# A nanobody against acyl carrier protein

The surface our nanobody covered was a helical stretch of bacterial acyl carrier protein, together with a neighbouring loop. On this target, leucines, valines and a methionine lay among acidic side chains.

Here was the target: MVFERLREIISENMGMEKEEISLETSFEDLGLDSLDLVELVMNVEDAFGIEIEEGQNFNTVKDVVDYIQERI

And here was the starting nanobody: EVQLVESGGGLVQAGGSLRLFCAASGFTVSSYIIAWLRQAPGKRREWVALIDIDGDILYADSVKDRFTISRDNAKNTVSLQMNSLKPEDTAIYFCARLTINLGWLWGQGTQVTVSS

Every structure and binding outcome here came from computation, and none was measured. Each trial changed the best design so far, the incumbent. Numbering runs sequentially along each chain, and residues are the binder's unless assigned to the target.

## CDR2 and CDR3

Trial 1 combined D52F in CDR2 with I100V and G103L in CDR3. D52 had grazed target S34, I100 had grazed target F27, E28, L32 and L37, and G103 had no steady partner. In silico, the swaps lowered affinity sharply. No reliable pose emerged to show why.

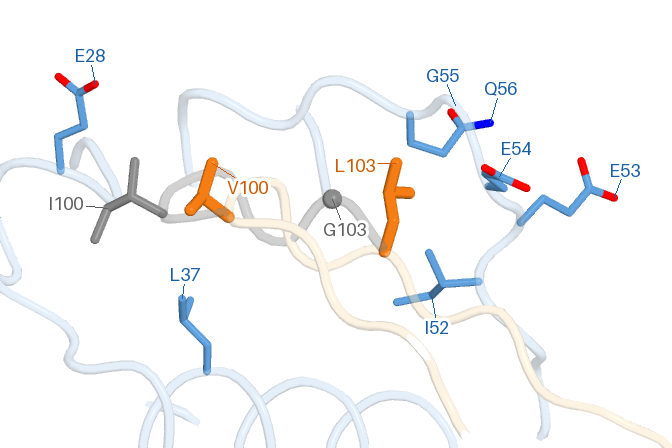
G103L and I100V near target L37 and I52 to Q56, with old side chains gray, new ones orange and target residues blue. Here and below, any dashes link polar atoms that lie close in one sampled model; the text goes by what most predictions agree on, which may be fewer bonds.

Trial 2, L102R, replaced a CDR3 leucine nestled against target F27, L40, V41 and F58. Predicted binding was impaired. The binder could not be placed confidently, plausibly because this hydrophobic patch offered nothing to compensate a charge.

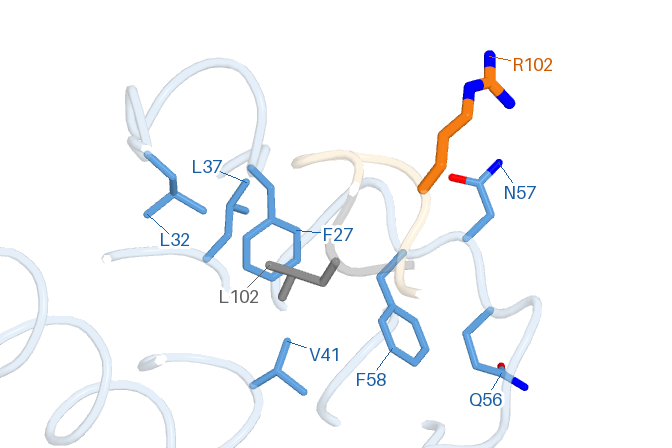
L102R laid onto the earlier pose, near target F27, V41 and F58.

Trial 3, D54G, removed a CDR2 side chain with no lasting target contact. The affinity prediction came back flat. Glycine found no partner either, and the incumbent stayed.

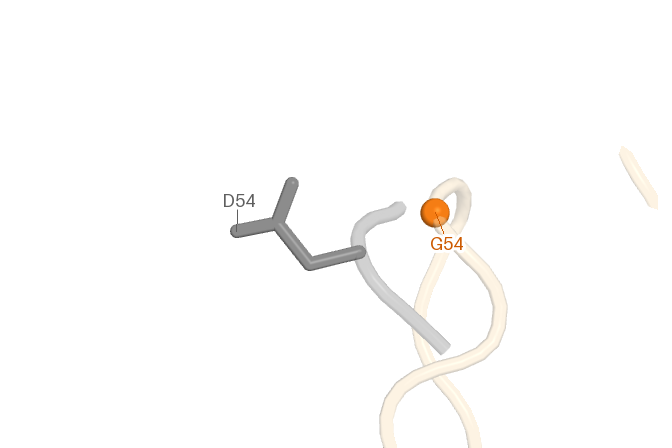
D54G, with no target residue close enough to draw.

Trial 4 joined L58Y in CDR2 with L98D and G103A in CDR3. L58 had rested on target L35 and L98 on target L37 and V38, while G103 was unengaged. Together they were predicted to be detrimental. The pose was uncertain, but a carboxylate facing hydrocarbon was a likely liability.

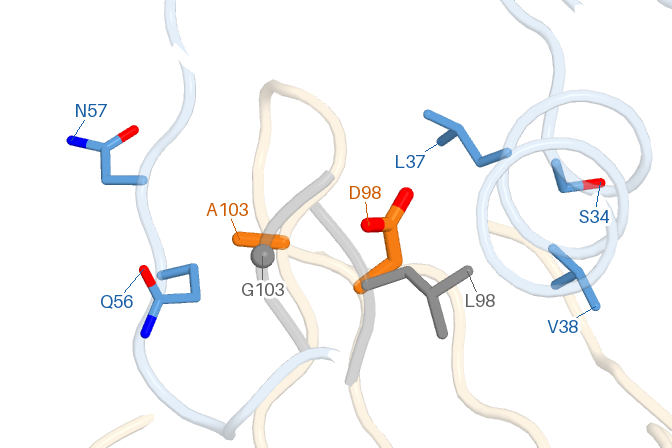
L98D and G103A laid onto the earlier pose, near target L37, V38 and Q56.

## The helical face and its border

Trial 5, W104H, changed a CDR3 tryptophan lying against target V38 and V41. Computed binding was on par with the incumbent's, and the swap was not kept. Histidine touched target I52 and hydrogen-bonded to its backbone, perhaps offsetting the lost packing.

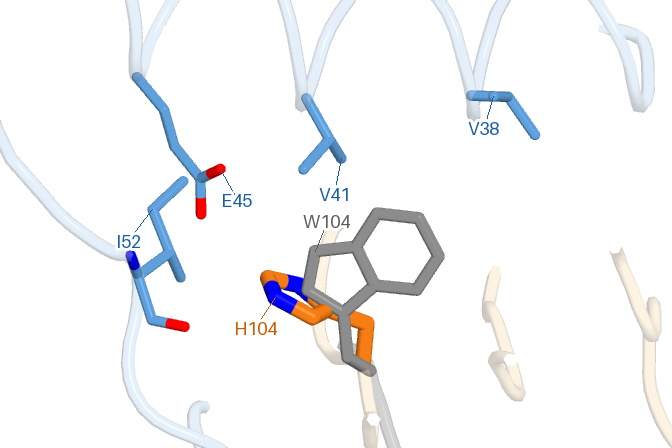
W104H among target V38, V41, E45 and I52.

Trial 6 paired L58Y and L98F, replacing the leucines on target L35 and on target L37 and V38. The pair stabilized the modelled complex and became the incumbent. Y58 kept its partner, while F98 also reached target V41. Larger rings may have covered the hydrophobic helix better, though neither swap was tested alone.

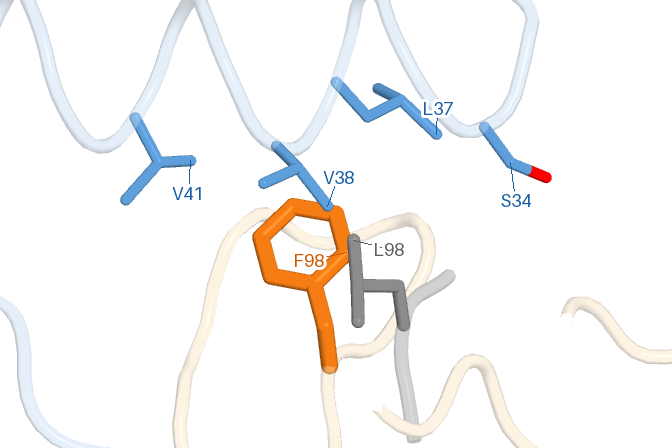
L98F beside target L37, V38 and V41.

Trial 7 made N101V and L105N in CDR3, where N101 had brushed target Q56, N57 and F58, and L105 target E54. In silico, affinity fell. V101 leaned on target N57 and N105 hydrogen-bonded to target E54, so the contacts did not explain the loss.

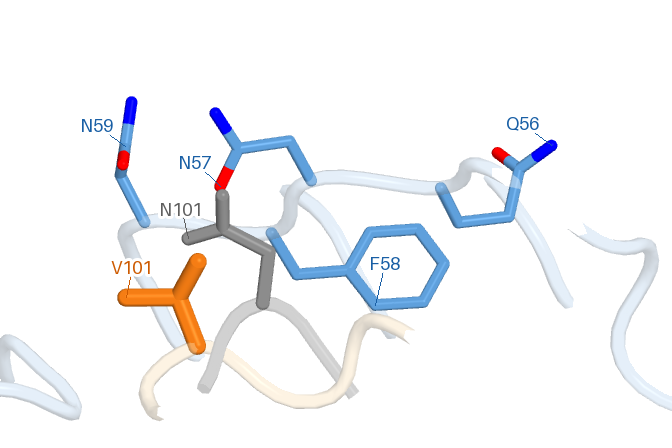
N101V beside target Q56 to N59.

Trial 8, W104S, returned to the tryptophan on target V38 and V41. Predicted binding improved, and the swap was carried forward. S104 hydrogen-bonded to target E45 and paired its backbone with that of target I52, while framework R45 gained a salt bridge to target D46. Histidine had also reached that backbone, so serine's advantage may have been its smaller size or its bond to the glutamate.

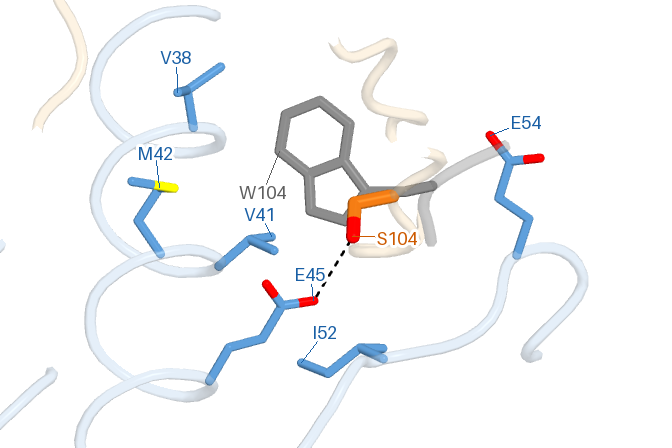
W104S among target V38, V41, E45 and I52.

## The target loop and the periphery

Trial 9, G103Y, put a ring where glycine had skimmed target I52, E53 and E54. The affinity prediction went down. Tyrosine lay along target E54, G55 and Q56 and bonded to the last one's backbone, but N101 lost its own bond there and T99 left target E54. The new contacts may not have repaid those displaced.

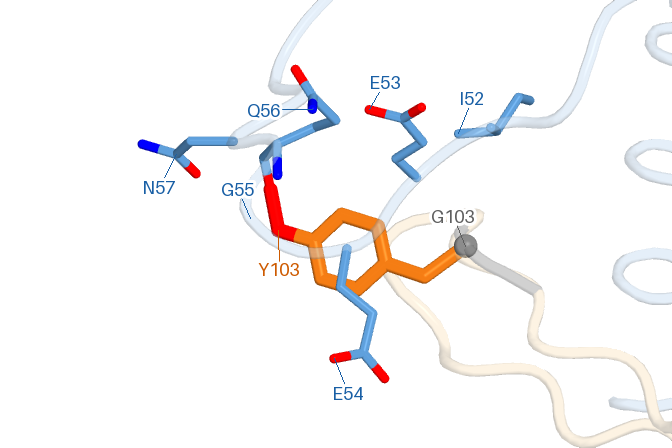
G103Y along target I52 to N57.

Trial 10 repeated D54G on the current incumbent, where D54 still lacked a steady partner. It was predicted to be neutral and was not kept. Glycine again made no regular contact, suggesting a position outside the interface.

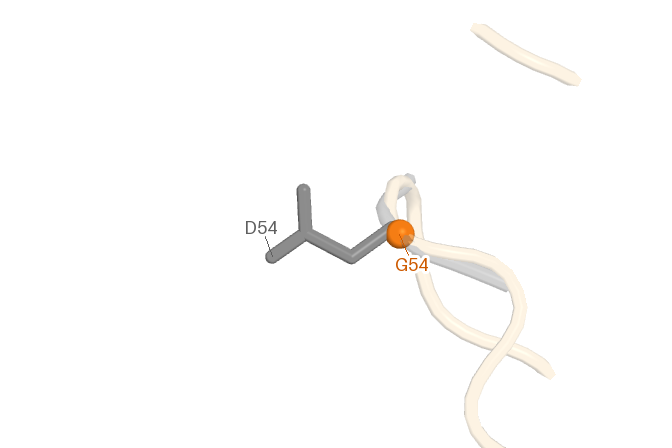
D54G, with no target residue within drawing range.

Trial 11 combined I100S, N101D and G103Y. I100 had grazed target L37, N101 had bonded to the backbone of target Q56, and G103 had skimmed the target loop. Computed binding was far better than the incumbent's, and all three were carried forward.

S100 remained marginal, D101 hydrogen-bonded to the backbone of target G55, and Y103 settled on target E53 and E54. Meanwhile L102 gained target I52, and R97 lost its salt bridge to target E54. Notice that the same tyrosine had hurt on its own. Its new neighbours probably let CDR3 sit differently.

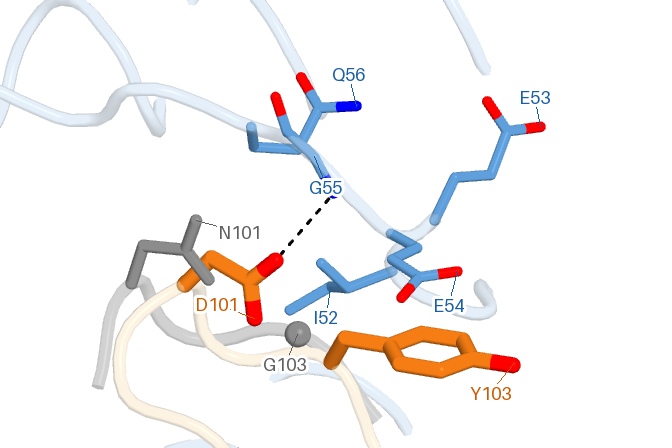
N101D and G103Y along target I52 to Q56.

## The hydrophobic patch and its rim

Trial 12 made L50E and Y58E in CDR2, plus L102I. L50 had covered target L35 and V38, Y58 target L35, and L102 target V41, I52 and F58. The swaps greatly destabilized the modelled complex. No dependable pose remained. Glutamates probably suited hydrophobic spots on an acidic target poorly, though the isoleucine may have contributed.

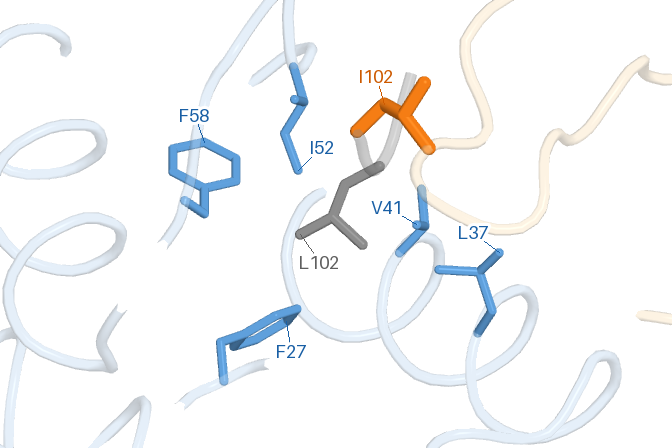
L102I laid onto the earlier pose, near target V41, I52 and F58.

Trial 13 restored two starting residues through F98L and S100I. F98 had pressed on target V38 and V41, and S100 had grazed target L37. In silico, affinity dropped steeply. With no trustworthy pose, the cause could have been the lost ring, the added bulk at 100, or both.

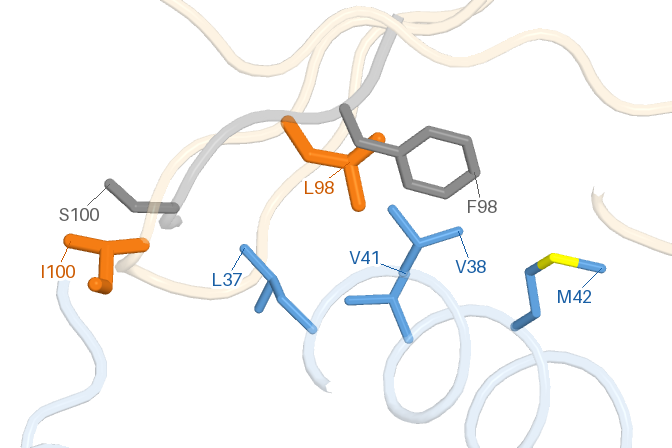
F98L and S100I near target L37, V38, V41 and M42.

Trial 14, L102F, enlarged the residue touching target V41, I52 and F58. Predicted binding was severely impaired. The ring reached target F27, L32, L37, L40, V41 and F58 but left target I52, and D101 lost its backbone bond. Despite touching more, it may have levered CDR3 out of place.

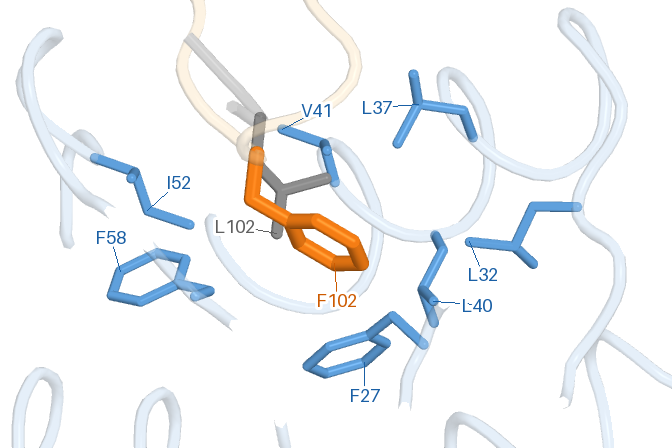
L102F among target F27, L32, L37, L40, V41, I52 and F58.

Trial 15 made the reversions D101N and Y103G, where D101 had bonded to target G55 and Y103 had covered target E53 and E54. The affinity prediction declined. N101 returned to target Q56, G103 only skimmed the loop, and L102 lost target I52. S100 alone was apparently not enough to hold the newer arrangement.

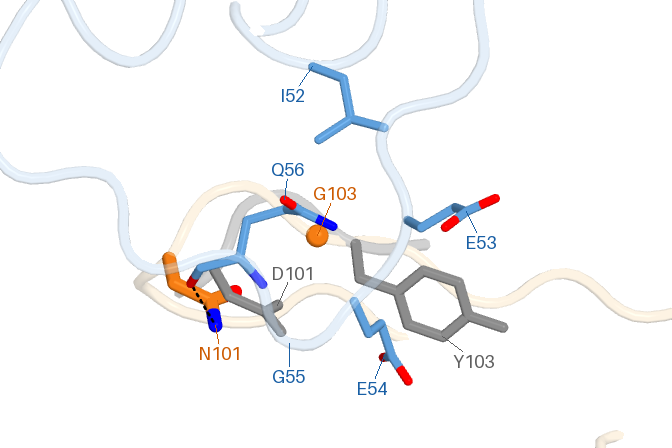
D101N and Y103G along target I52 to Q56.

## CDR1 and CDR3

Trial 16 combined I33G in CDR1 with S100K and D101S. I33 had rested on target S34, S100 had grazed target L37, and D101 had bonded to target G55. The set was predicted to be highly detrimental. No pose was convincing, perhaps because supports on both helix and loop were altered at once.

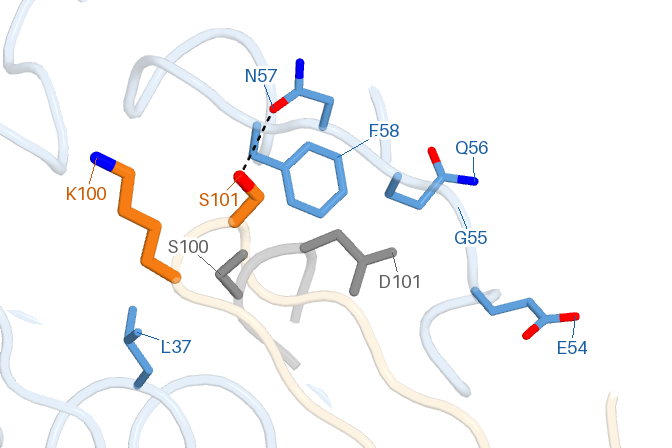
D101S and S100K near target L37 and E54 to F58.

Trial 17 made I33N, D52T and L102G. I33 had touched target S34, D52 had hydrogen-bonded to it, and L102 had sat against target V41, I52 and F58. Computed binding was far worse than the incumbent's. The pose was unresolved. Uncovering the hydrophobic patch was a plausible cause, though inseparable from the other swaps.

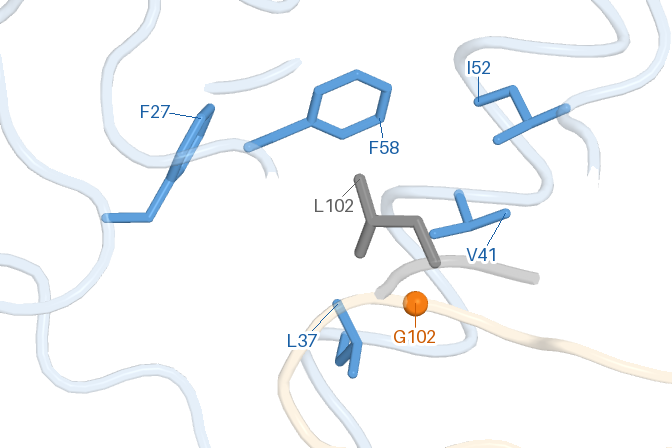
L102G near target V41, I52 and F58.

Trial 18 paired I33V and T99V, where I33 had met target S34 and T99 had brushed target L37. The pair strongly destabilized the modelled complex. Both valines kept those contacts, so nothing local explained it. Farther off, D101 lost target G55, L102 lost target I52 and R45 lost target M42, hinting at a wider shift.

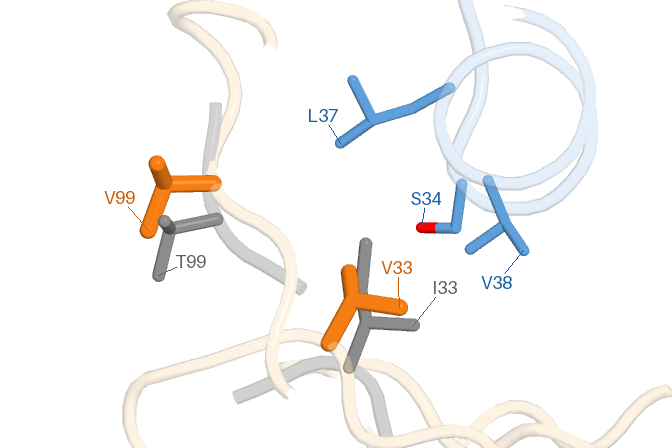
I33V and T99V near target S34, L37 and V38.

Trial 19, Y103N, replaced the ring lying on target E53 and E54. In silico, this lowered affinity greatly. Asparagine touched both, plus target I52, but D101, L102 and R45 lost the same partners as in trial 18. The ring's broad face probably helped hold its neighbours in position.

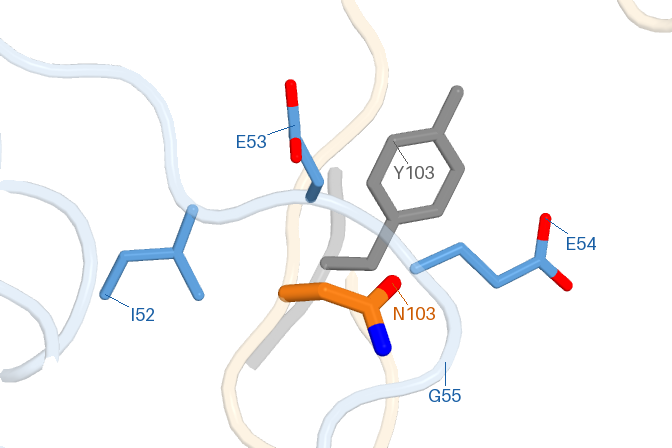
Y103N beside target I52 to G55.

## The whole interface

The best design came from trial 11. It carried L58Y, L98F, I100S, N101D, G103Y and W104S, and was predicted to bind far better than the start, through a confidently modelled interface.

Its sequence was: EVQLVESGGGLVQAGGSLRLFCAASGFTVSSYIIAWLRQAPGKRREWVALIDIDGDIYYADSVKDRFTISRDNAKNTVSLQMNSLKPEDTAIYFCARFTSDLYSLWGQGTQVTVSS

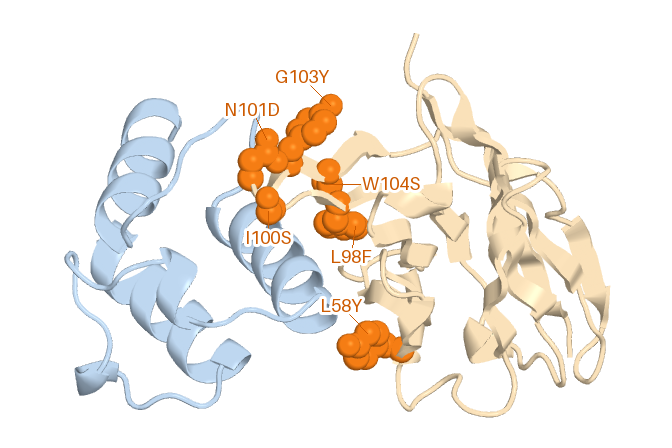
The final complex, with the target pale blue, the binder pale orange and side chains that differ from the start as orange spheres.

So what did this target want? The predictions favored hydrophobic cover for its helix: W47, L50 and Y58 on target L35, F98 on target V38 and V41, and the binder's L37 and W106 on target M42. At the edges, I33 and D52 met target S34, while R45 paired with target E45 and D46.

In CDR3, they favored leucine at 102 over arginine or phenylalanine, and a small polar serine at 104. They also favored S100, D101 and Y103 as a set, with aspartate bonding to the target loop's backbone and the ring lying along its glutamates.

They disfavored designs that put charges against the hydrophobic surface, broke up that set, or changed I33, although I33 was never changed alone. Extra contacts were no guarantee of better predicted binding, especially when neighbouring residues lost theirs.